# Side-chain changes in a nanobody against a UBP-type domain

The starting design was a nanobody (VHH) modelled with all three CDR loops against its target, a UBP-type domain-containing protein from Bilateria. All structures and binding outcomes here were computer predictions, not measurements.

Target: MAEGSSGACGGGGVSTFLLVDNPEVETMHAVIPLEWCKHLESISPVPAAGISTSASCEECKDSHENWVCLHCYKVLCGRFVHEHMLLHGVSQEHYMVLSFSDLSVWCYACESYVHNDLLMDAKRAAHRDKFGEDIPNTN

Starting design: EVQLVESGGGLVQTGDSLRLSCAASGSTVGYRSMAWFRQAPGKQRELVARVMMLGDIEYADFAKVRFTISRDTAKQTVYLQMSSLRPEDTAVYYCAVLHGPSAYWGQGTQVTVSS

The predicted pose of the binder on its target:
Amino acid sequence: MAEGSSGACGGGGVSTFLLVDNPEVETMHAVIPLEWCKHLESISPVPAAGISTSASCEECKDSHENWVCLHCYKVLCGRFVHEHMLLHGVSQEHYMVLSFSDLSVWCYACESYVHNDLLMDAKRAAHRDKFGEDIPNTN
Amino acid sequence: EVQLVESGGGLVQTGDSLRLSCAASGSTVGYRSMAWFRQAPGKQRELVARVMMLGDIEYADFAKVRFTISRDTAKQTVYLQMSSLRPEDTAVYYCAVLHGPSAYWGQGTQVTVSS
């Protein structure tokens, strides 16, 4: 039986599926993102250099589960490694982060996924780097 | 690595008050929401209240008037003050520390409200 953690085999990128069946496990159903949170006002434009989804955590150099800060664009590891992105978010008040695993956006302050058109530039830049093709625009 | 110690449940009468406590230990607990959920027999576990890392509080609709959540950040302890208890409040109450879209759960404490 799986321990209480979805560690290396379950990463943050599988949040839409059942990972384990005990009380400390992932949700039993899909998580619906908020359409807005006030921390969207703090995001910055994607840098001209783009987003490198293969980048390692700037603190510990781990490459397994990383996120990019949508304010300062530092790359740091997530909850299945050493949580350097959480510590960054708290210390700098940078709460909006994008997963390199599944391109979801999480707000640490609201503790929720967020999806909004304001995030599409960052999602497109990350998608292009990760998969080599653009996300189709919706008109 | 997160440990939760719940206390304060028991058998009470309709109209009574009860205060639940949950102490959390573990790295980074202070940066996470703490919450109370409840589960009555045959029902799904439902949120009662949570206090978020920046201090914002969320209540379920049924809890807004009669229940108060608070957090002592120095002790990493969350409390649920329940007042004007009714038989429909009978449930196992679970403390939780939220961890992304999931949670670390306590073992639960039984609250039984007799008529």
């Amino acid at each position: 039986m799986a321990e209480g953690s979805s560690g290396a085999c379950g990463g943050g990128g599988v949040s839409t599926f059942l990972l384990v069946d005990n009380p400390e496990v992932e949700t039993m159903h899909a998580v619906i993102p908020l359409e807005w949170c006030k921390h969207l006002e703090s995001i910055s434009p994607v840098p001209a250099a783009g987003i490198s989804t293969s980048a390692s955590c700037e603190e510990c150099k781990d490459s397994h589960e990383n996120w990019v800060c949508l304010h300062c664009y530092k790359v740091l590891c997530g909850r299945f490694v050493h949580e350097h992105m959480l510590l960054h978010g708290v210390s700098q008040e940078h709460y909006m982060v994008l997963s390199f695993s599944d391109l979801s956006v999480w707000c640490y302050a609201c503790e929720s996924y967020v999806h909004n058109d304001l995030l599409m530039d960052a999602k497109r830049a990350a998608h292009r780097d990760k998969f080599g093709e653009d996300i189709p625009n919706t008109n | 690595e997160v440990q939760l110690v719940e206390s304060g449940g028991g058998l009470v009468q309709t109209g009574d008050s009860l205060r639940l406590s949950c102490a959390a230990s573990g790295s980074t607990v202070g940066y996470r929401s703490m919450a109370w959920f409840r589960q009555a027999p045959g029902k799904q576990r439902e949120l009662v209240a949570r206090v978020m890392m920046l201090g914002d509080i969320e209540y379920a609709d049924f809890a807004k008037v009669r229940f108060t959540i608070s957090r002592d950040t120095a002790k990493q302890t969350v409390y649920l003050q329940m007042s004007s208890l009714r038989p429909e409040d009978t449930a196992v109450y679970y403390c939780a520390v939220l961890h992304g879209p999931s949670a670390y759960w306590g073992q639960g404490t039984q609250v039984t409200v007799s008529s």

Residues are numbered sequentially along each chain, not by an antibody scheme. In CDR1, Tyr31 lay on the target's helical Leu86, Leu87 and Val90, Arg32 formed a salt bridge with Glu83, and Ser33 hydrogen-bonded to Glu111. In CDR2, Met53 rested on target Tyr108, and Leu54 on Tyr95 and Ala109. In CDR3, His99, Pro101 and Ser102 gathered around target Arg79, while Tyr104 met Glu24. Each trial modified, and was compared with, the best design so far, called the working design.

## Trial 1

Binder alanine 103, which grazed target Glu24, was changed to glutamine. Computed binding went up, and the change was kept.

Gln103 lay against target Phe17 and Leu18 and hydrogen-bonded to the Leu18 backbone. The pose shifted, bringing binder Ser33, Ala35 and Arg50 onto Phe17, while Tyr31 left target Leu86. The longer amide side chain probably helped by reaching this loop.

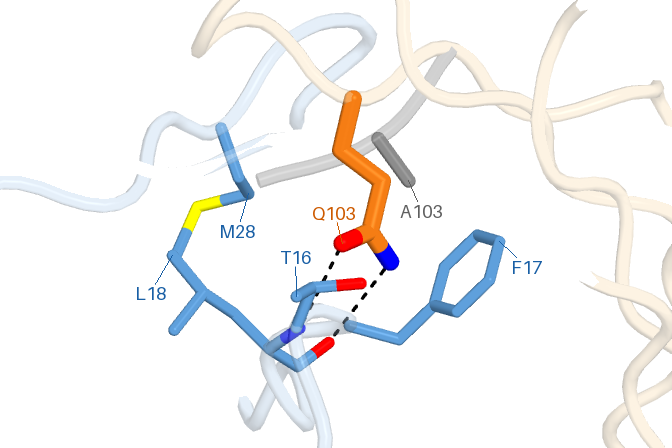
Alanine 103 to glutamine near target Phe17 and Leu18, with the old binder overlaid on the new pose (old side chain gray, new orange, target residues blue). Here and below, any dashes link polar atoms that lie close in one sampled model; the text goes by what most predictions agree on, which may be fewer bonds.

## Trial 2

Binder aspartate 56, in faint contact with target Gly10, was changed to arginine. Computed binding fell sharply.

No reliable pose emerged. Reversed charge or added bulk may have been responsible, but the faint original contact did not explain the loss.

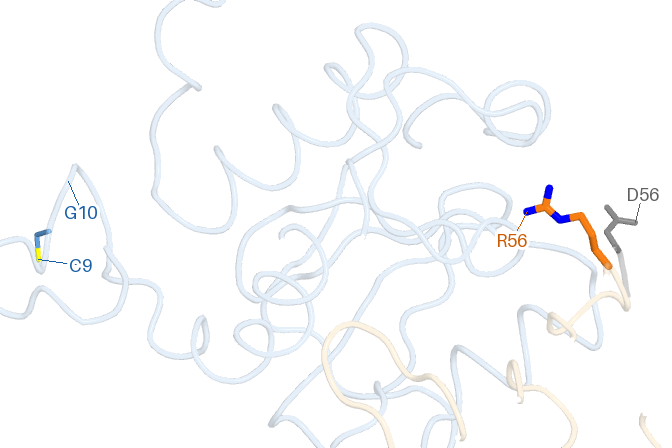
Aspartate 56 to arginine near target Cys9 and Gly10.

## Trial 3

The binder changes were threonine 28 to asparagine, arginine 32 to serine and serine 102 to methionine. Thr28 had hydrogen-bonded to target Glu83 and touched Leu86 and Leu87, Arg32 had paired with Glu83, and Ser102 had brushed target Thr27, Met28 and Arg79. Computed binding rose, and all three entered the working design.

Asn28 kept the hydrogen bond, Ser32 had no stable partner, and Met102 grazed Arg79. In a shifted pose, binder Tyr31 regained Leu86, Met52 reached target Glu111 and Met53 reached Val90, while binder Ser33, Ala35 and Phe37 left Phe17. This repacking may have outweighed the lost salt bridge, though no single change could be credited.

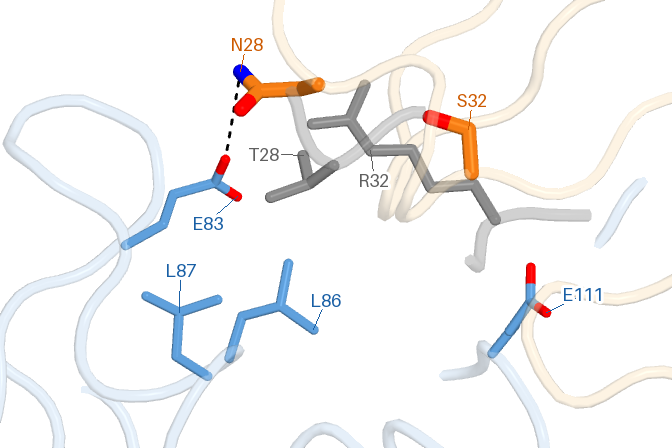
Threonine 28 to asparagine and arginine 32 to serine near target Glu83, Leu86, Leu87 and Glu111.

## Trial 4

Binder leucine 98, which lightly touched target Glu111, was changed to tyrosine. A large drop in computed binding followed.

The nanobody could not be placed with confidence, perhaps because the larger ring disturbed the base of CDR3.

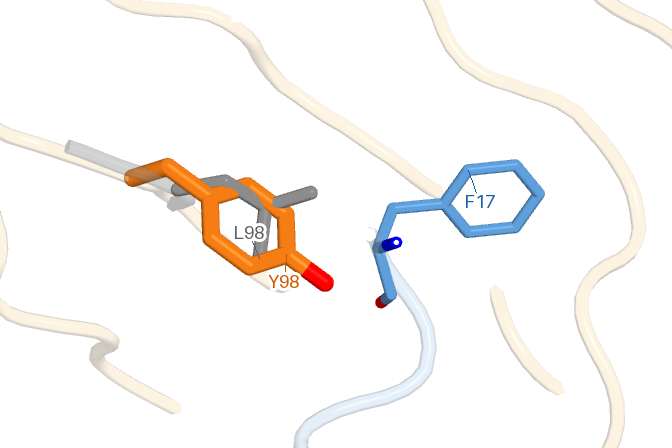
Leucine 98 to tyrosine, overlaid on the earlier pose near target Phe17.

## Trial 5

Binder aspartate 56, now grazing target Gly7, was again changed to arginine. Computed binding went down steeply.

As before, the pose was uncertain, so the changes from trial 3 had not made arginine tolerable here.

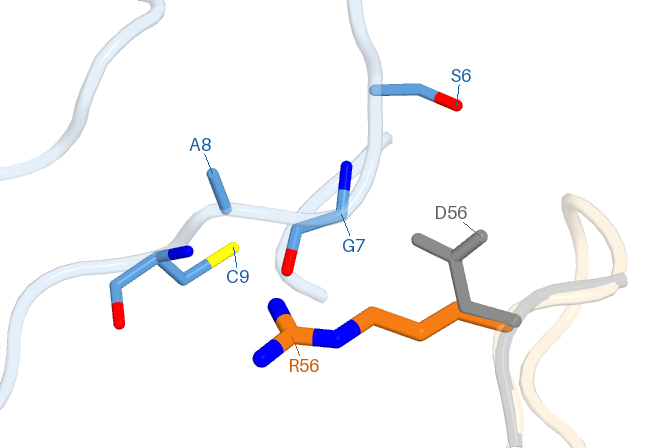
Aspartate 56 to arginine, overlaid on the earlier pose near target Ser6 through Cys9.

## Trial 6

This trial changed binder asparagine 28 to glutamine, leucine 54 to isoleucine and glycine 100 to arginine. Asn28 had bonded to target Glu83, Leu54 had rested on Tyr95 and Ala109, and Gly100 had skimmed Trp106. Computed binding was far lower.

No dependable pose was found. Arg100 might have crowded Trp106 or repelled target Arg79, but its effect was not isolated.

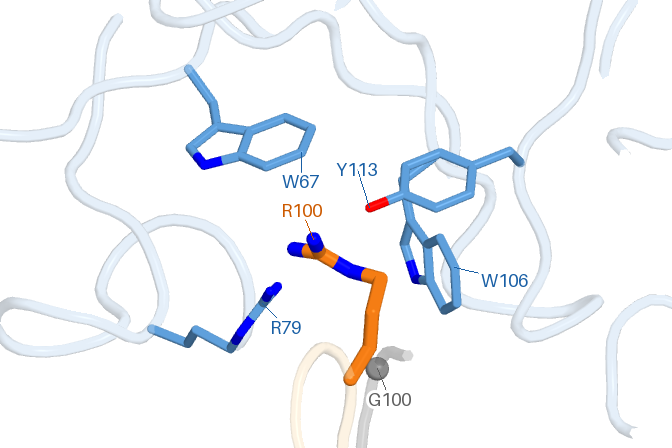
Glycine 100 to arginine, overlaid on the earlier pose near target Trp67, Arg79, Trp106 and Tyr113.

## Trial 7

In CDR3, leucine 98 was changed to tyrosine, histidine 99 to aspartate and proline 101 to glycine. Leu98 had grazed target Glu111, His99 had hydrogen-bonded to Glu83, and Pro101 had nestled against Arg79, Trp106 and Tyr113. Computed binding dropped heavily.

The pose was unresolved. Tyr98 had already been harmful alone; Asp99 may also have repelled Glu83, and Gly101 may have loosened the loop.

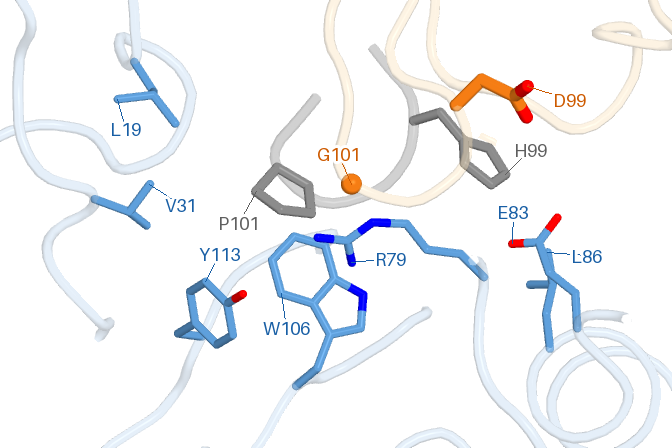
Proline 101 to glycine and histidine 99 to aspartate, overlaid on the earlier pose near target Arg79, Glu83, Trp106 and Tyr113.

## Trial 8

Binder glycine 100, just touching target Trp106, was changed to methionine. This sent computed binding far down.

No trustworthy placement resulted. The position probably had little room for a side chain, or needed a backbone shape that glycine adopts most easily.

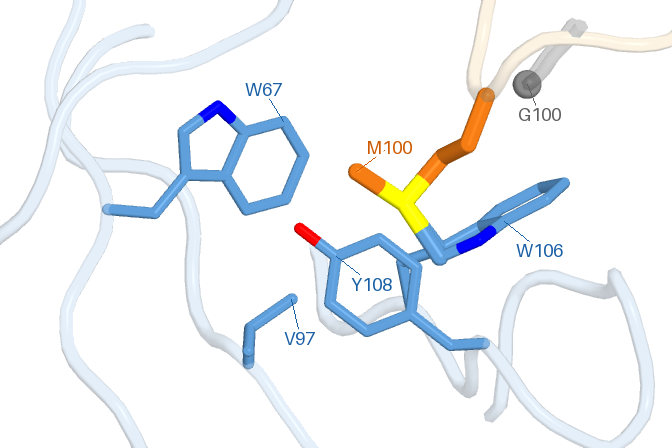
Glycine 100 to methionine near target Trp67, Val97, Trp106 and Tyr108.

## Trial 9

The binder changes were asparagine 28 to glycine, methionine 102 to aspartate and glutamine 103 to leucine. Asn28 had bonded to target Glu83, Met102 had grazed Arg79, and Gln103 by now only brushed Phe17, Leu18 and Leu19. Computed binding fell far below that of the working design.

The pose could not be established. Losing the hydrogen-bonding amides may have contributed, but the effects were inseparable.

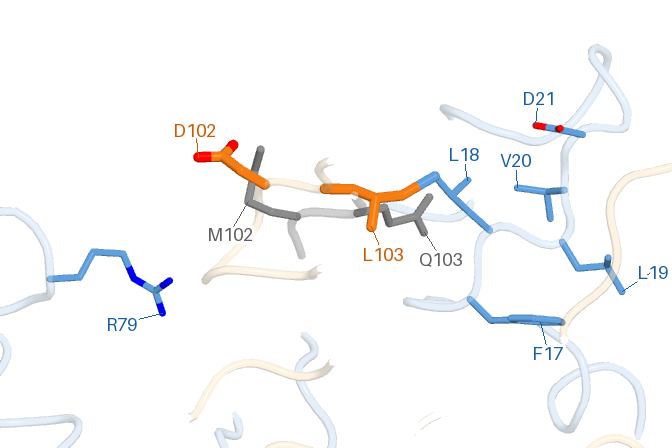
Glutamine 103 to leucine and methionine 102 to aspartate near target Phe17 through Asp21 and Arg79.

## Trial 10

Binder arginine 50 was changed to lysine, aspartate 56 to asparagine and glycine 100 to asparagine. Arg50 had leaned on target Phe17, while Asp56 and Gly100 had skimmed Gly7 and Trp106, respectively. Computed binding declined sharply.

No credible pose appeared. Losing Gly100 was a plausible cause, given trial 8, though the other changes could also have mattered.

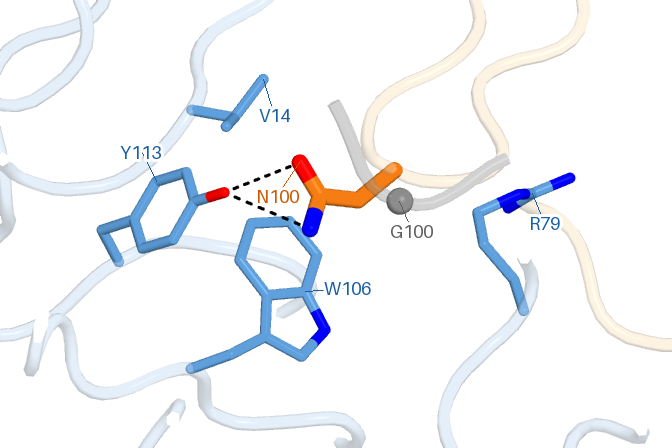
Glycine 100 to asparagine near target Arg79, Trp106 and Tyr113.

## Trial 11

This trial changed binder tyrosine 31 to tryptophan, aspartate 56 to serine and glutamine 103 to phenylalanine. Tyr31 had covered target Leu86, Leu87 and Val90, Asp56 had grazed Gly7, and Gln103 had brushed Phe17 through Leu19. The fall in computed binding was large.

The placement was unreliable. The bigger rings may have fitted poorly, or losing Asp56 may have been enough.

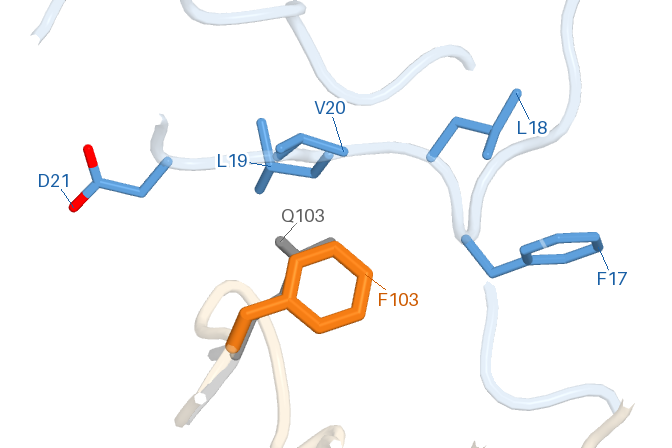
Glutamine 103 to phenylalanine, overlaid on the earlier pose near target Phe17 through Asp21.

## Trial 12

The binder changes were asparagine 28 to lysine, methionine 53 to isoleucine and aspartate 56 to asparagine. Asn28 had bonded to target Glu83, and Asp56 had grazed Gly7. Met53 had lain against target Leu86, Val90 and Tyr108, its backbone hydrogen-bonded to Glu111. Computed binding went down greatly.

In a shifted pose, Lys28 formed a salt bridge with Glu83 and bonded to the target's Arg79 backbone, while Asn56 had no lasting contact. Ile53 held Glu111 but lacked methionine's hydrophobic contacts. That loss may have outweighed the new salt bridge, although no change was isolated.

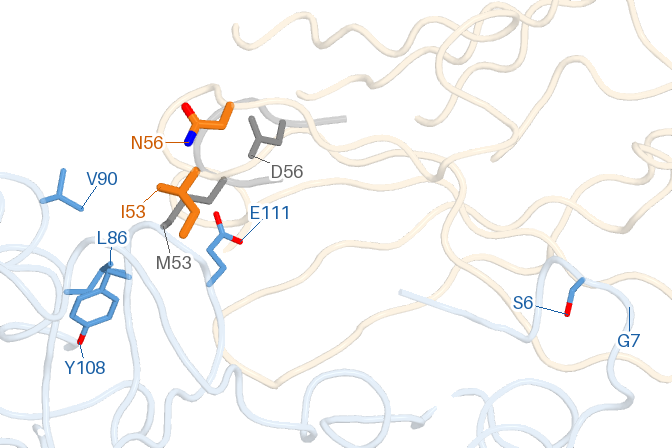
Methionine 53 to isoleucine and aspartate 56 to asparagine near target Gly7, Leu86, Val90, Tyr108 and Glu111.

## Trial 13

Binder serine 32, which had no stable target contact, was changed to lysine. Computed binding dropped steeply.

Lys32 formed a salt bridge with target Glu83, but the pose shifted: binder His99 gained Leu86, and Pro101 lost Trp106. A long positive side chain here may have favored a poorer seating, consistent with the gain that accompanied the removal of Arg32.

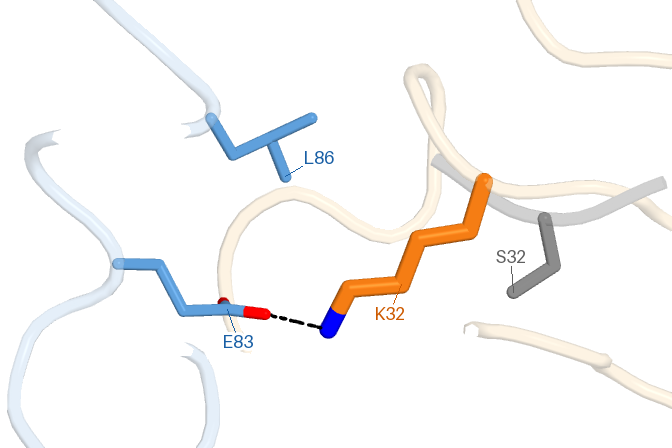
Serine 32 to lysine near target Glu83 and Leu86.

## Trial 14

Binder glutamate 58, which had no lasting partner on the target, was changed to isoleucine. Computed binding went up, and the variant became the working design.

The pose shifted, but Ile58 made no steady contact either. The contacts did not explain the gain, which may have been indirect.

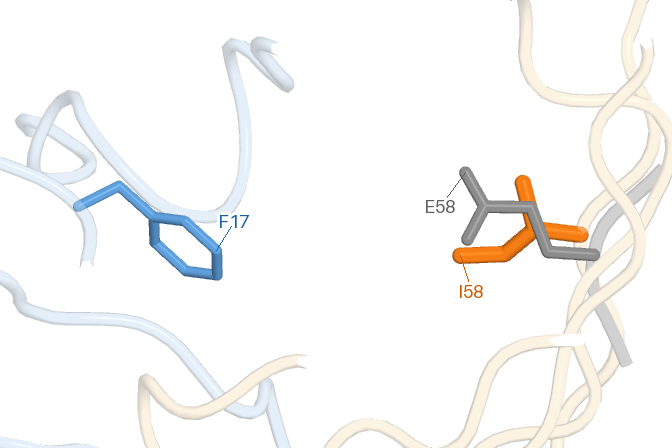
Glutamate 58 to isoleucine near target Phe17.

## Trial 15

Binder aspartate 56 was changed to arginine, histidine 99 to aspartate and proline 101 to glycine. Asp56 had lacked a stable contact, His99 had bonded to target Glu83, and Pro101 had sat against Arg79, Trp106 and Tyr113. Computed binding was much reduced.

The pose was again uncertain. Arg56 alone had been damaging in earlier designs, so the cost of the CDR3 changes remained unknown.

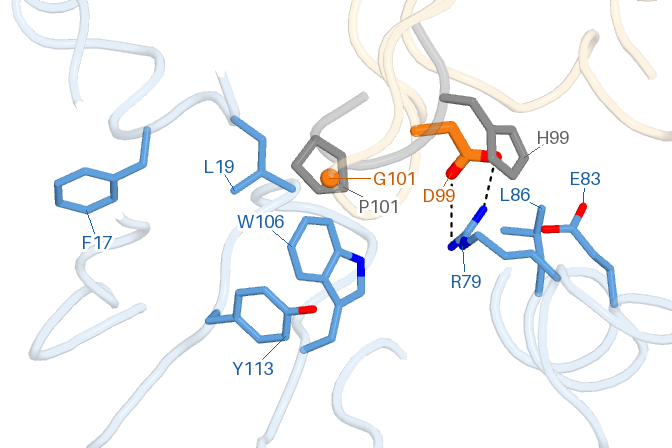
Proline 101 to glycine and histidine 99 to aspartate near target Arg79, Glu83, Trp106 and Tyr113.

## Final design and target preferences

The best design came from trial 14 and carried Asn28, Ser32, Ile58, Met102 and Gln103. Its computed binding was far above that of the start, and its interface was predicted with moderate confidence.

Final design: EVQLVESGGGLVQTGDSLRLSCAASGSNVGYSSMAWFRQAPGKQRELVARVMMLGDIIYADFAKVRFTISRDTAKQTVYLQMSSLRPEDTAVYYCAVLHGPMQYWGQGTQVTVSS

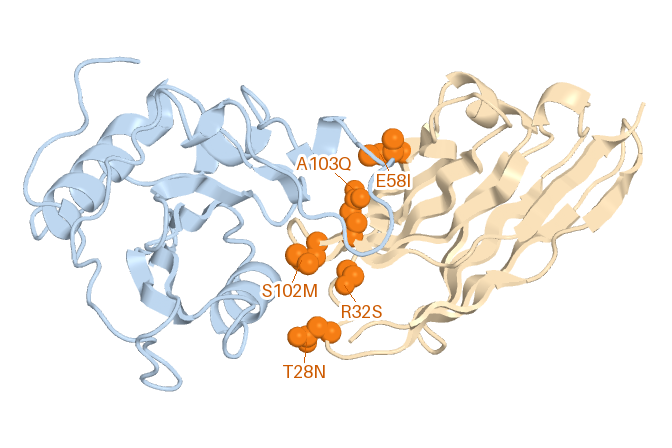
The final complex, with the target pale blue, the binder pale orange and side chains differing from the start as orange spheres.

The predictions favored hydrophobic cover for the target's Leu86–Val90 helix and nearby Tyr95, Tyr108 and Ala109, supplied by the binder's aromatic Tyr31, flexible Met53 and aliphatic Leu54. Target Glu83 took hydrogen bonds from binder Asn28 and His99. Target Glu111 took them from Ser33 and the Met53 backbone, along with a salt bridge from Arg50 and packing from Met52. In CDR3, compact Pro101 fitted against target Arg79, Trp106 and Tyr113, while the larger Met102 and Tyr104 covered Leu18 and Val20.

The predictions also favored glycine at binder position 100, small serine at 32, aspartate at 56 and isoleucine over glutamate at 58, although none made substantial contact. They disfavored Lys32, Arg56, Tyr98 and Met100, each tested alone. Both variants that added a salt bridge to Glu83 lost packing elsewhere and had much lower computed binding, suggesting that preserving the overall fit mattered more than pairing that charge.